Biochemist: The target is a type I restriction modification DNA specificity domain-containing protein from Bacteroidota.

Target sequence: MNLNRKIKLKDIADVFSGIYERTDPAGNILYLQTKDCSNSIATKYASRVFPTPKAQKNLLQNNDILFACKGTNYLCLTYKQEEDAVASTSFFVIRVKSDKVLPEYLCWFLRQPATKNYFKTFQTGSATPLIRKQNVEELEINIPELHTQTLIVKIDELSQREKHLQETIIKRKELIIKQLLMNKTI

Starting nanobody, numbered sequentially: QVQLQESGGGLVQAGGSLRLSCAASGRTSSIYATGWFRQAPGTEREFVAAILVSSGIAYYADSVKGRFTISIDKAKNTVYLQMNSLKPEDTAVYYCAALVSLGLDTYQSYWGQGTQVTVSS

Structure prediction before any mutation:
Amino acid sequence: MNLNRKIKLKDIADVFSGIYERTDPAGNILYLQTKDCSNSIATKYASRVFPTPKAQKNLLQNNDILFACKGTNYLCLTYKQEEDAVASTSFFVIRVKSDKVLPEYLCWFLRQPATKNYFKTFQTGSATPLIRKQNVEELEINIPELHTQTLIVKIDELSQREKHLQETIIKRKELIIKQLLMNKTI
Amino acid sequence: QVQLQESGGGLVQAGGSLRLSCAASGRTSSIYATGWFRQAPGTEREFVAAILVSSGIAYYADSVKGRFTISIDKAKNTVYLQMNSLKPEDTAVYYCAALVSLGLDTYQSYWGQGTQVTVSS
Repeated sequence: MNLNRKIKLKDIADVFSGIYERTDPAGNILYLQTKDCSNSIATKYASRVFPTPKAQKNLLQNNDILFACKGTNYLCLTYKQEEDAVASTSFFVIRVKSDKVLPEYLCWFLRQPATKNYFKTFQTGSATPLIRKQNVEELEINIPELHTQTLIVKIDELSQREKHLQETIIKRKELIIKQLLMNKTI
Repeated sequence: QVQLQESGGGLVQAGGSLRLSCAASGRTSSIYATGWFRQAPGTEREFVAAILVSSGIAYYADSVKGRFTISIDKAKNTVYLQMNSLKPEDTAVYYCAALVSLGLDTYQSYWGQGTQVTVSS
């Protein structure tokens, strides 16, 4: 059996564009924008929308991938459903439809340098580069067996957790040094 | 083209220790990471620990941190899992896995046949 098959993203997932909706703090559906996303999705200050038919039709599902590749930010995160939400036009929403692909693996693959370079090819030679849904759908993906996907995802998760801790330690050391230098000027 | 053989499992009382070994053979130079997973009856296989071959950096599941230590002997192509302060909930078949880089962000995993660990109360 070929354990590392190349297939197109559209063969294992549905791709949707994010939507535009008028925001209103009285709304009960989260409106997720790139400002709400970094290493994770932060909902505390997210905008809200009313439950219009368009918003209800486009509700995010658990394990949907929020993929921003159209602007200056390149982001790929899995959505873990806590309350109703929709994605803004800054995102493609990628919904895995195959039981042979883990959403977390696909998100990891989308963050790899080769994938970033693939999307950069649509940004050259134009003053207003346009990445279209079809460009996402036609991306070729390496799909190893599920156990391999699980191992990759777990190692990546733990590596990212350690990197974050190391960055926190560096920031604290820099603050301590700054405080020491300020005390010496007094 | 990597073969993994686990050993060192057995029966032990709670609070006791065991040391598992995972010997790799074949094309071992392309192994990126080696790790341990475990599976209790009626559960899904869960991550225990992993080590990156080149750097020696180790990762642990939260449930085993401070009790288990993974290490590597590169000369013998063998990875060890030292399990201390064992609990009945550590009872499982323990599987060794190697993640092999094929280049171009492509990977393949290889798995051993497993070794039984049983912790009695």

Structural biologist: Every structure and outcome here is predicted by a model, and no binding has been measured.

Biochemist: What do the nanobody mutations I57Y in CDR2 and D105S and S109R in CDR3 do?

Structural biologist: They are predicted to weaken binding greatly. Originally, I57 grazes target E162, D105 rests against Q112, and S109 hydrogen-bonds to T148. The variant has no reliable pose, so the cause is unclear.

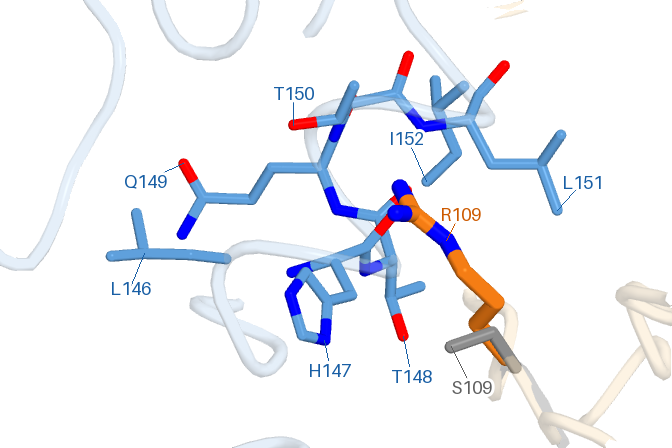
S109R overlaid on the parent pose near target H147, T148 and L151, with the old side chain gray, the new orange and target residues blue. Only one of the repeated predictions is pictured each time, with dashes for its possible hydrogen bonds; only those that persist from model to model count as bonds in the text.

Biochemist: What about Y59F in CDR2, with L102N and D105T in CDR3?

Structural biologist: That ranks far lower. In the parent sequence, Y59 lies against target L158 and S159, L102 brushes N4, and D105 meets Q112. The model cannot place this variant confidently either.

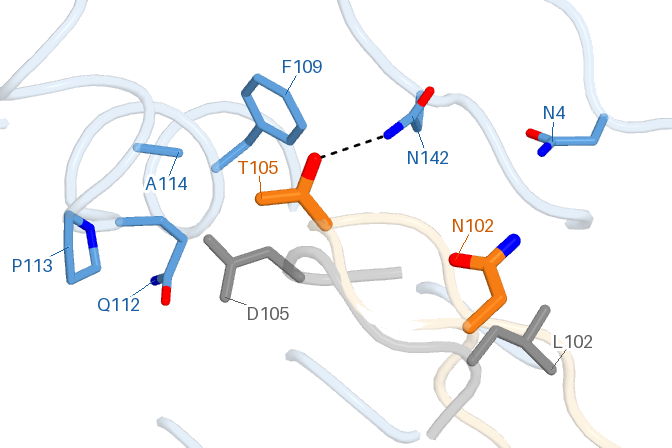
D105T and L102N with target N4, Q112 and N142.

Biochemist: And A97N, T106S and S109D, all in CDR3?

Structural biologist: Predicted binding is much weaker, with no dependable pose. A97 sits beside target L151, T106 hydrogen-bonds to N142, and S109 to T148. Larger polar groups may fit poorly near L151 and T148.

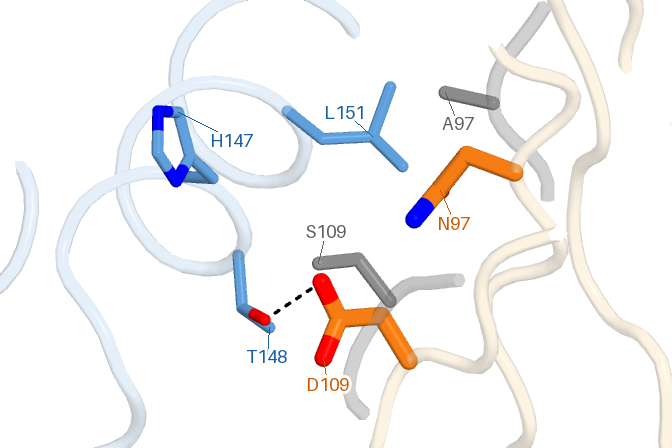
S109D and A97N with target H147, T148 and L151.

Biochemist: How do L102M and L104P in that loop fare?

Structural biologist: The rank is essentially unchanged, so the parent sequence stays. The leucines only skim target N4 and N142. M102 reaches L3 and P104 makes no lasting contact, suggesting both positions are peripheral.

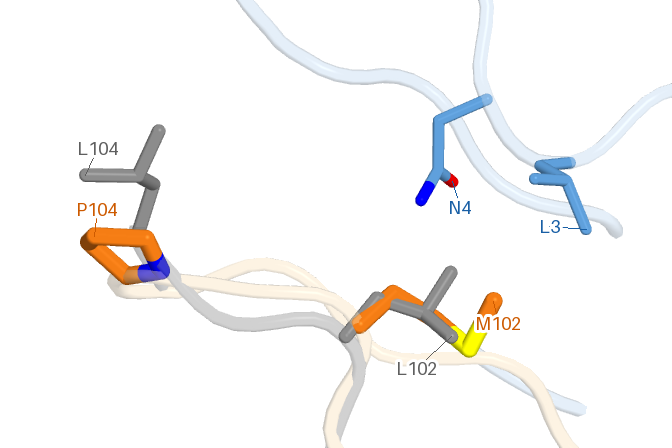
L102M and L104P with target L3 and N4.

Biochemist: What happens with their neighbours, D105M and T106D?

Structural biologist: This pair is predicted to strengthen binding greatly and becomes the parent sequence. Where D105 met only target Q112, M105 also lies against W108, F109 and A114, and its backbone hydrogen-bonds to N142. D106 hydrogen-bonds to N4 instead of N142. A flexible, nonpolar methionine probably suits that aromatic patch better than a carboxylate, though either mutation could contribute.

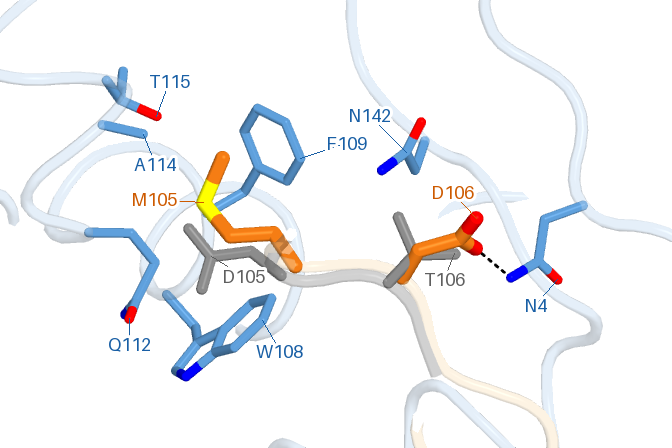
D105M and T106D with target N4, W108, F109, Q112 and N142.

Biochemist: What of A33Y in CDR1, I57T in CDR2 and A98S in CDR3?

Structural biologist: They rank higher and are carried forward. A33 hardly reached target I155, whereas Y33 covers L151 and I155 and hydrogen-bonds to the L151 backbone. T57 and S98 only graze the target, while binder L52 and Y59 gain contact with I155. Tyrosine filling space along this helix is a plausible explanation, but it is not isolated.

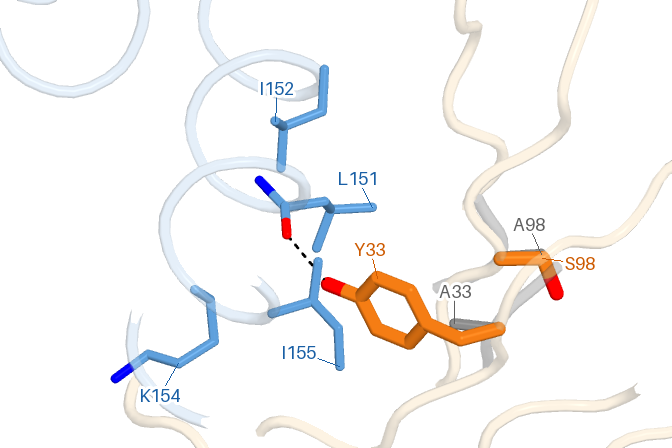
A33Y and A98S with target L151, I152, K154 and I155.

Biochemist: Next, what about L52V in CDR2, with L99N and Y107T in CDR3?

Structural biologist: The trial ranks far lower and yields no trustworthy pose. L52 normally touches target I155, L99 covers L151 and I152, and Y107 covers W108 and I152. Smaller or more polar replacements probably leave this hydrophobic surface poorly covered.

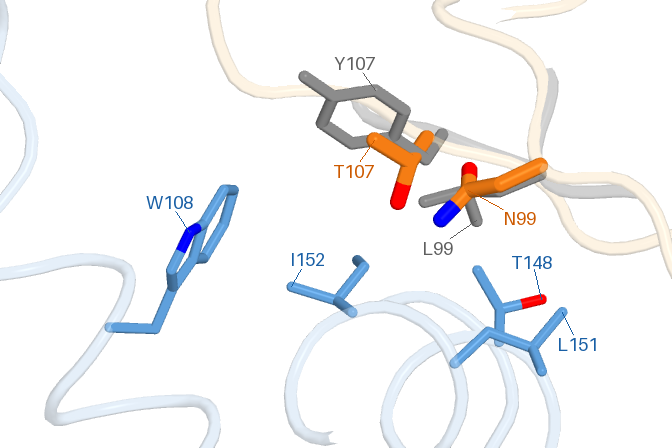
Y107T and L99N overlaid on the parent pose, with target W108, L151 and I152.

Biochemist: And Y32T in CDR1 with S109L?

Structural biologist: These are predicted to weaken binding sharply. T32 gives up the tyrosine's contact with target I155. L109 adds contact with H147 and keeps the backbone hydrogen bond to T148, but lacks serine's hydroxyl. Binder Y33 and L52 also lose their hold on L151 and I155 respectively, suggesting a disturbed fit.

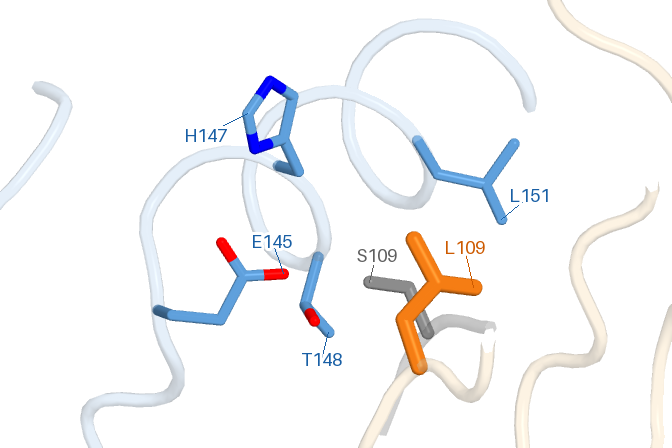
S109L with target H147, T148 and L151.

Biochemist: How about Y59W, with Q108R and S109D in CDR3?

Structural biologist: They rank much lower, and the pose is uncertain. In the parent sequence, Y59 spans target I155 to E162 and hydrogen-bonds to E162, Q108 bonds to E145, and S109 to T148. All three side chains grow, so crowding is possible.

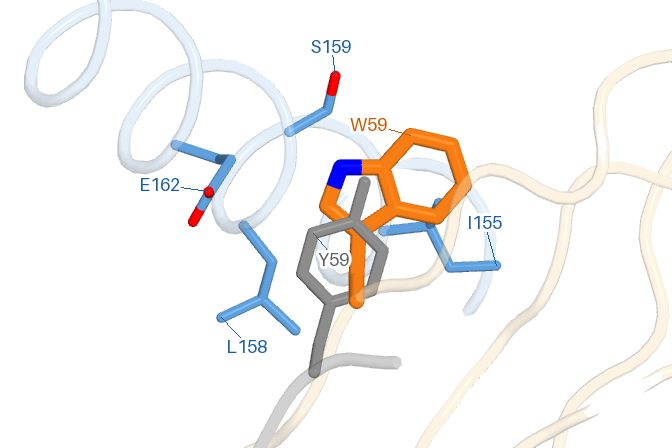
Y59W with target I155, L158, S159 and E162.

Biochemist: What do Q108I and S109A do?

Structural biologist: The rank holds about level, and neither is kept. I108 loses the hydrogen bond to target E145. A109 loses the hydroxyl but retains its backbone bond to T148 and contact with T148 and L151. Small size may therefore matter more than the hydroxyl at 109.

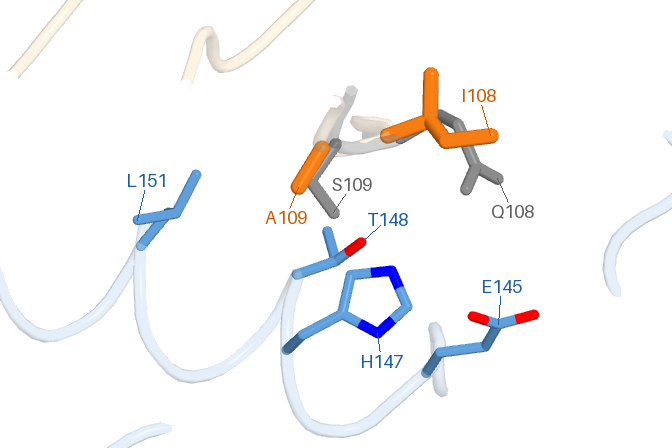
S109A and Q108I with target E145, T148 and L151.

Biochemist: And S98Y with L104F, both in CDR3?

Structural biologist: That ranks lower. Like their predecessors, the rings merely brush target L151 and N142. Meanwhile binder Y33 loses L151 and L52 loses I155, so the added bulk may shift neighbouring loops.

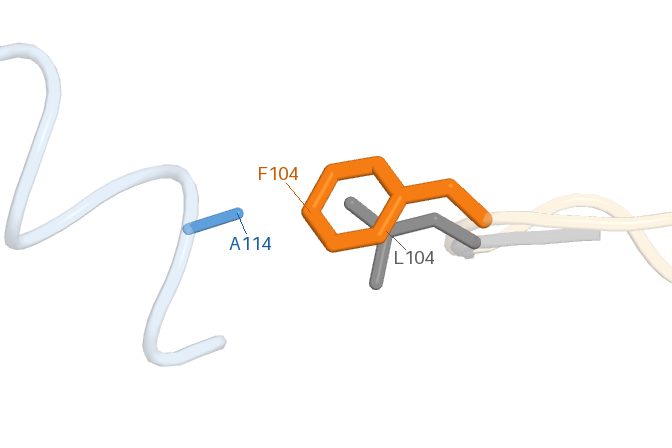
L104F with target A114.

Biochemist: What happens with Y59E and Y107H?

Structural biologist: Predicted binding weakens greatly, leaving no convincing pose. Glutamate would replace a ring lying on target I155 and L158 and put negative charge near E162. Histidine would offer W108 and I152 less nonpolar surface. Either could be responsible.

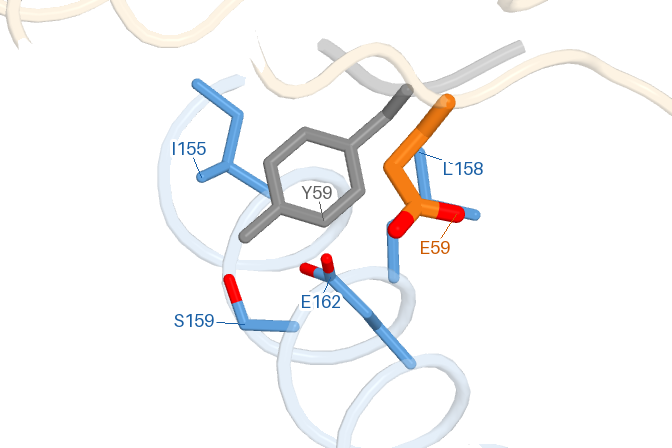
Y59E with target I155, L158, S159 and E162.

Biochemist: What about L52I in CDR2 and Q108T in CDR3?

Structural biologist: This ranks higher and becomes the parent sequence. I52 touches target I155 as leucine did, while T108 gives up the bond to E145 and just grazes T148. The contacts do not explain the gain.

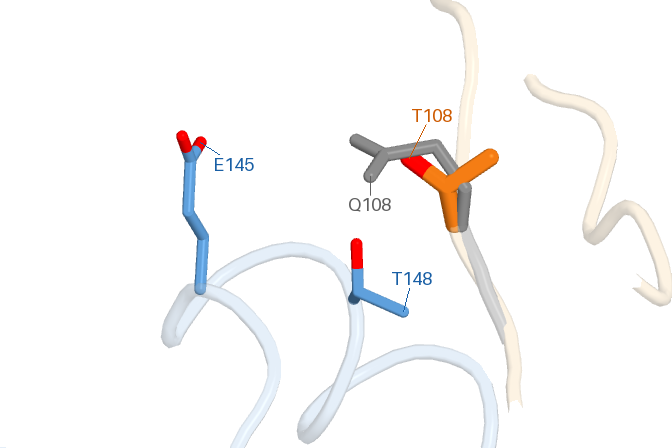
Q108T with target E145 and T148.

Biochemist: How do Y33I and M105V fare?

Structural biologist: They are predicted to weaken binding. I33 keeps target I155 but loses L151 and the hydrogen bond to its backbone. V105 still meets F109 and Q112, adds W108 and keeps the backbone bond to N142. That points tentatively to the missing tyrosine.

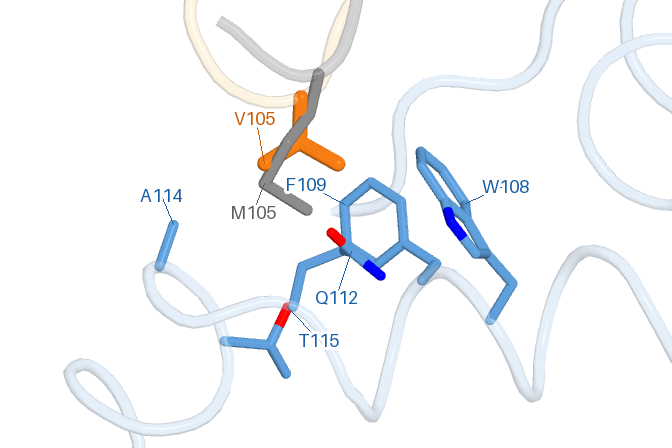
M105V with target W108, F109 and Q112.

Biochemist: And Y33G, L104F and S109T?

Structural biologist: The combination ranks far lower. G33 loses target L151 and scarcely reaches I155, while F104 stays peripheral. T109 still hydrogen-bonds to T148, but no longer through its backbone. Both the gap at 33 and the extra methyl at 109 could hurt.

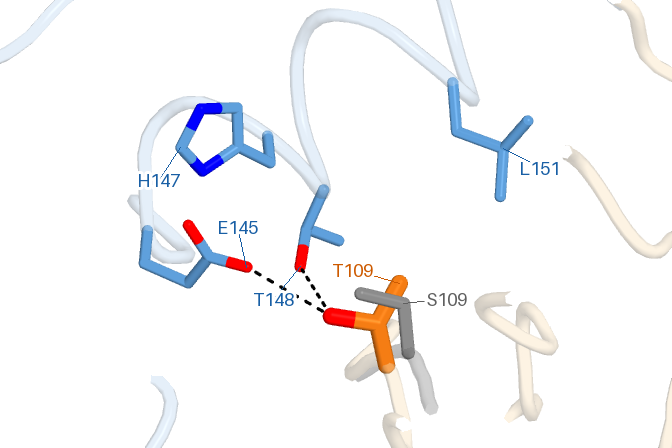
S109T with target H147, T148 and L151.

Biochemist: What about Y33V with Y59S?

Structural biologist: It ranks lower. V33 retains only target I155, and S59 only L158. The binder's framework gains contacts near H147, but F47 leaves L158 and D62 loses its salt bridge with R161. Without the two rings, the nanobody appears to shift along the helix.

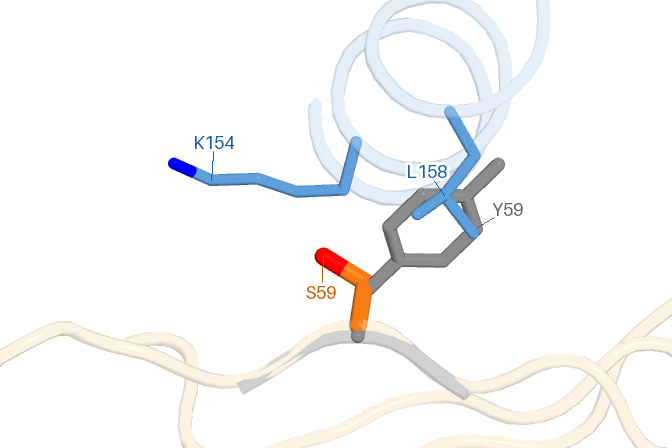
Y59S with target K154 and L158, the old binder overlaid on the new pose.

Biochemist: Which design ranks highest overall?

Structural biologist: The one carrying A33Y, L52I, I57T, A98S, D105M, T106D and Q108T. It ranks far above the start, with a confidently predicted interface.

Final sequence: QVQLQESGGGLVQAGGSLRLSCAASGRTSSIYYTGWFRQAPGTEREFVAAIIVSSGTAYYADSVKGRFTISIDKAKNTVYLQMNSLKPEDTAVYYCASLVSLGLMDYTSYWGQGTQVTVSS

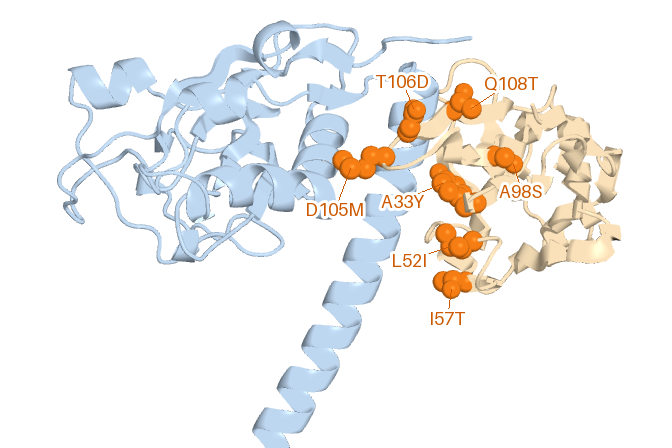
The final complex, with the target pale blue, the binder pale orange and side chains that differ from the start as orange spheres.

Biochemist: What does this target want from a binder?

Structural biologist: The predictions favor nonpolar coverage of the target helix bearing L151, I152, I155 and L158. Binder Y32, Y33, I52, Y59 and L99 supply it, alongside framework F37, F47 and W111. Tyrosine at 33 adds a hydrogen bond to the target backbone, and binder D62 pairs with target R161.

In CDR3, they favor a nonpolar residue such as methionine at 105 against target F109 and Q112, tyrosine at 107 against W108 and I152, and serine or alanine at 109, with its backbone bonded to T148.

They disfavor anything larger at 109, smaller residues at 33, and replacing Y59 or Y107. Because mutations always come in groups, these preferences remain inferences.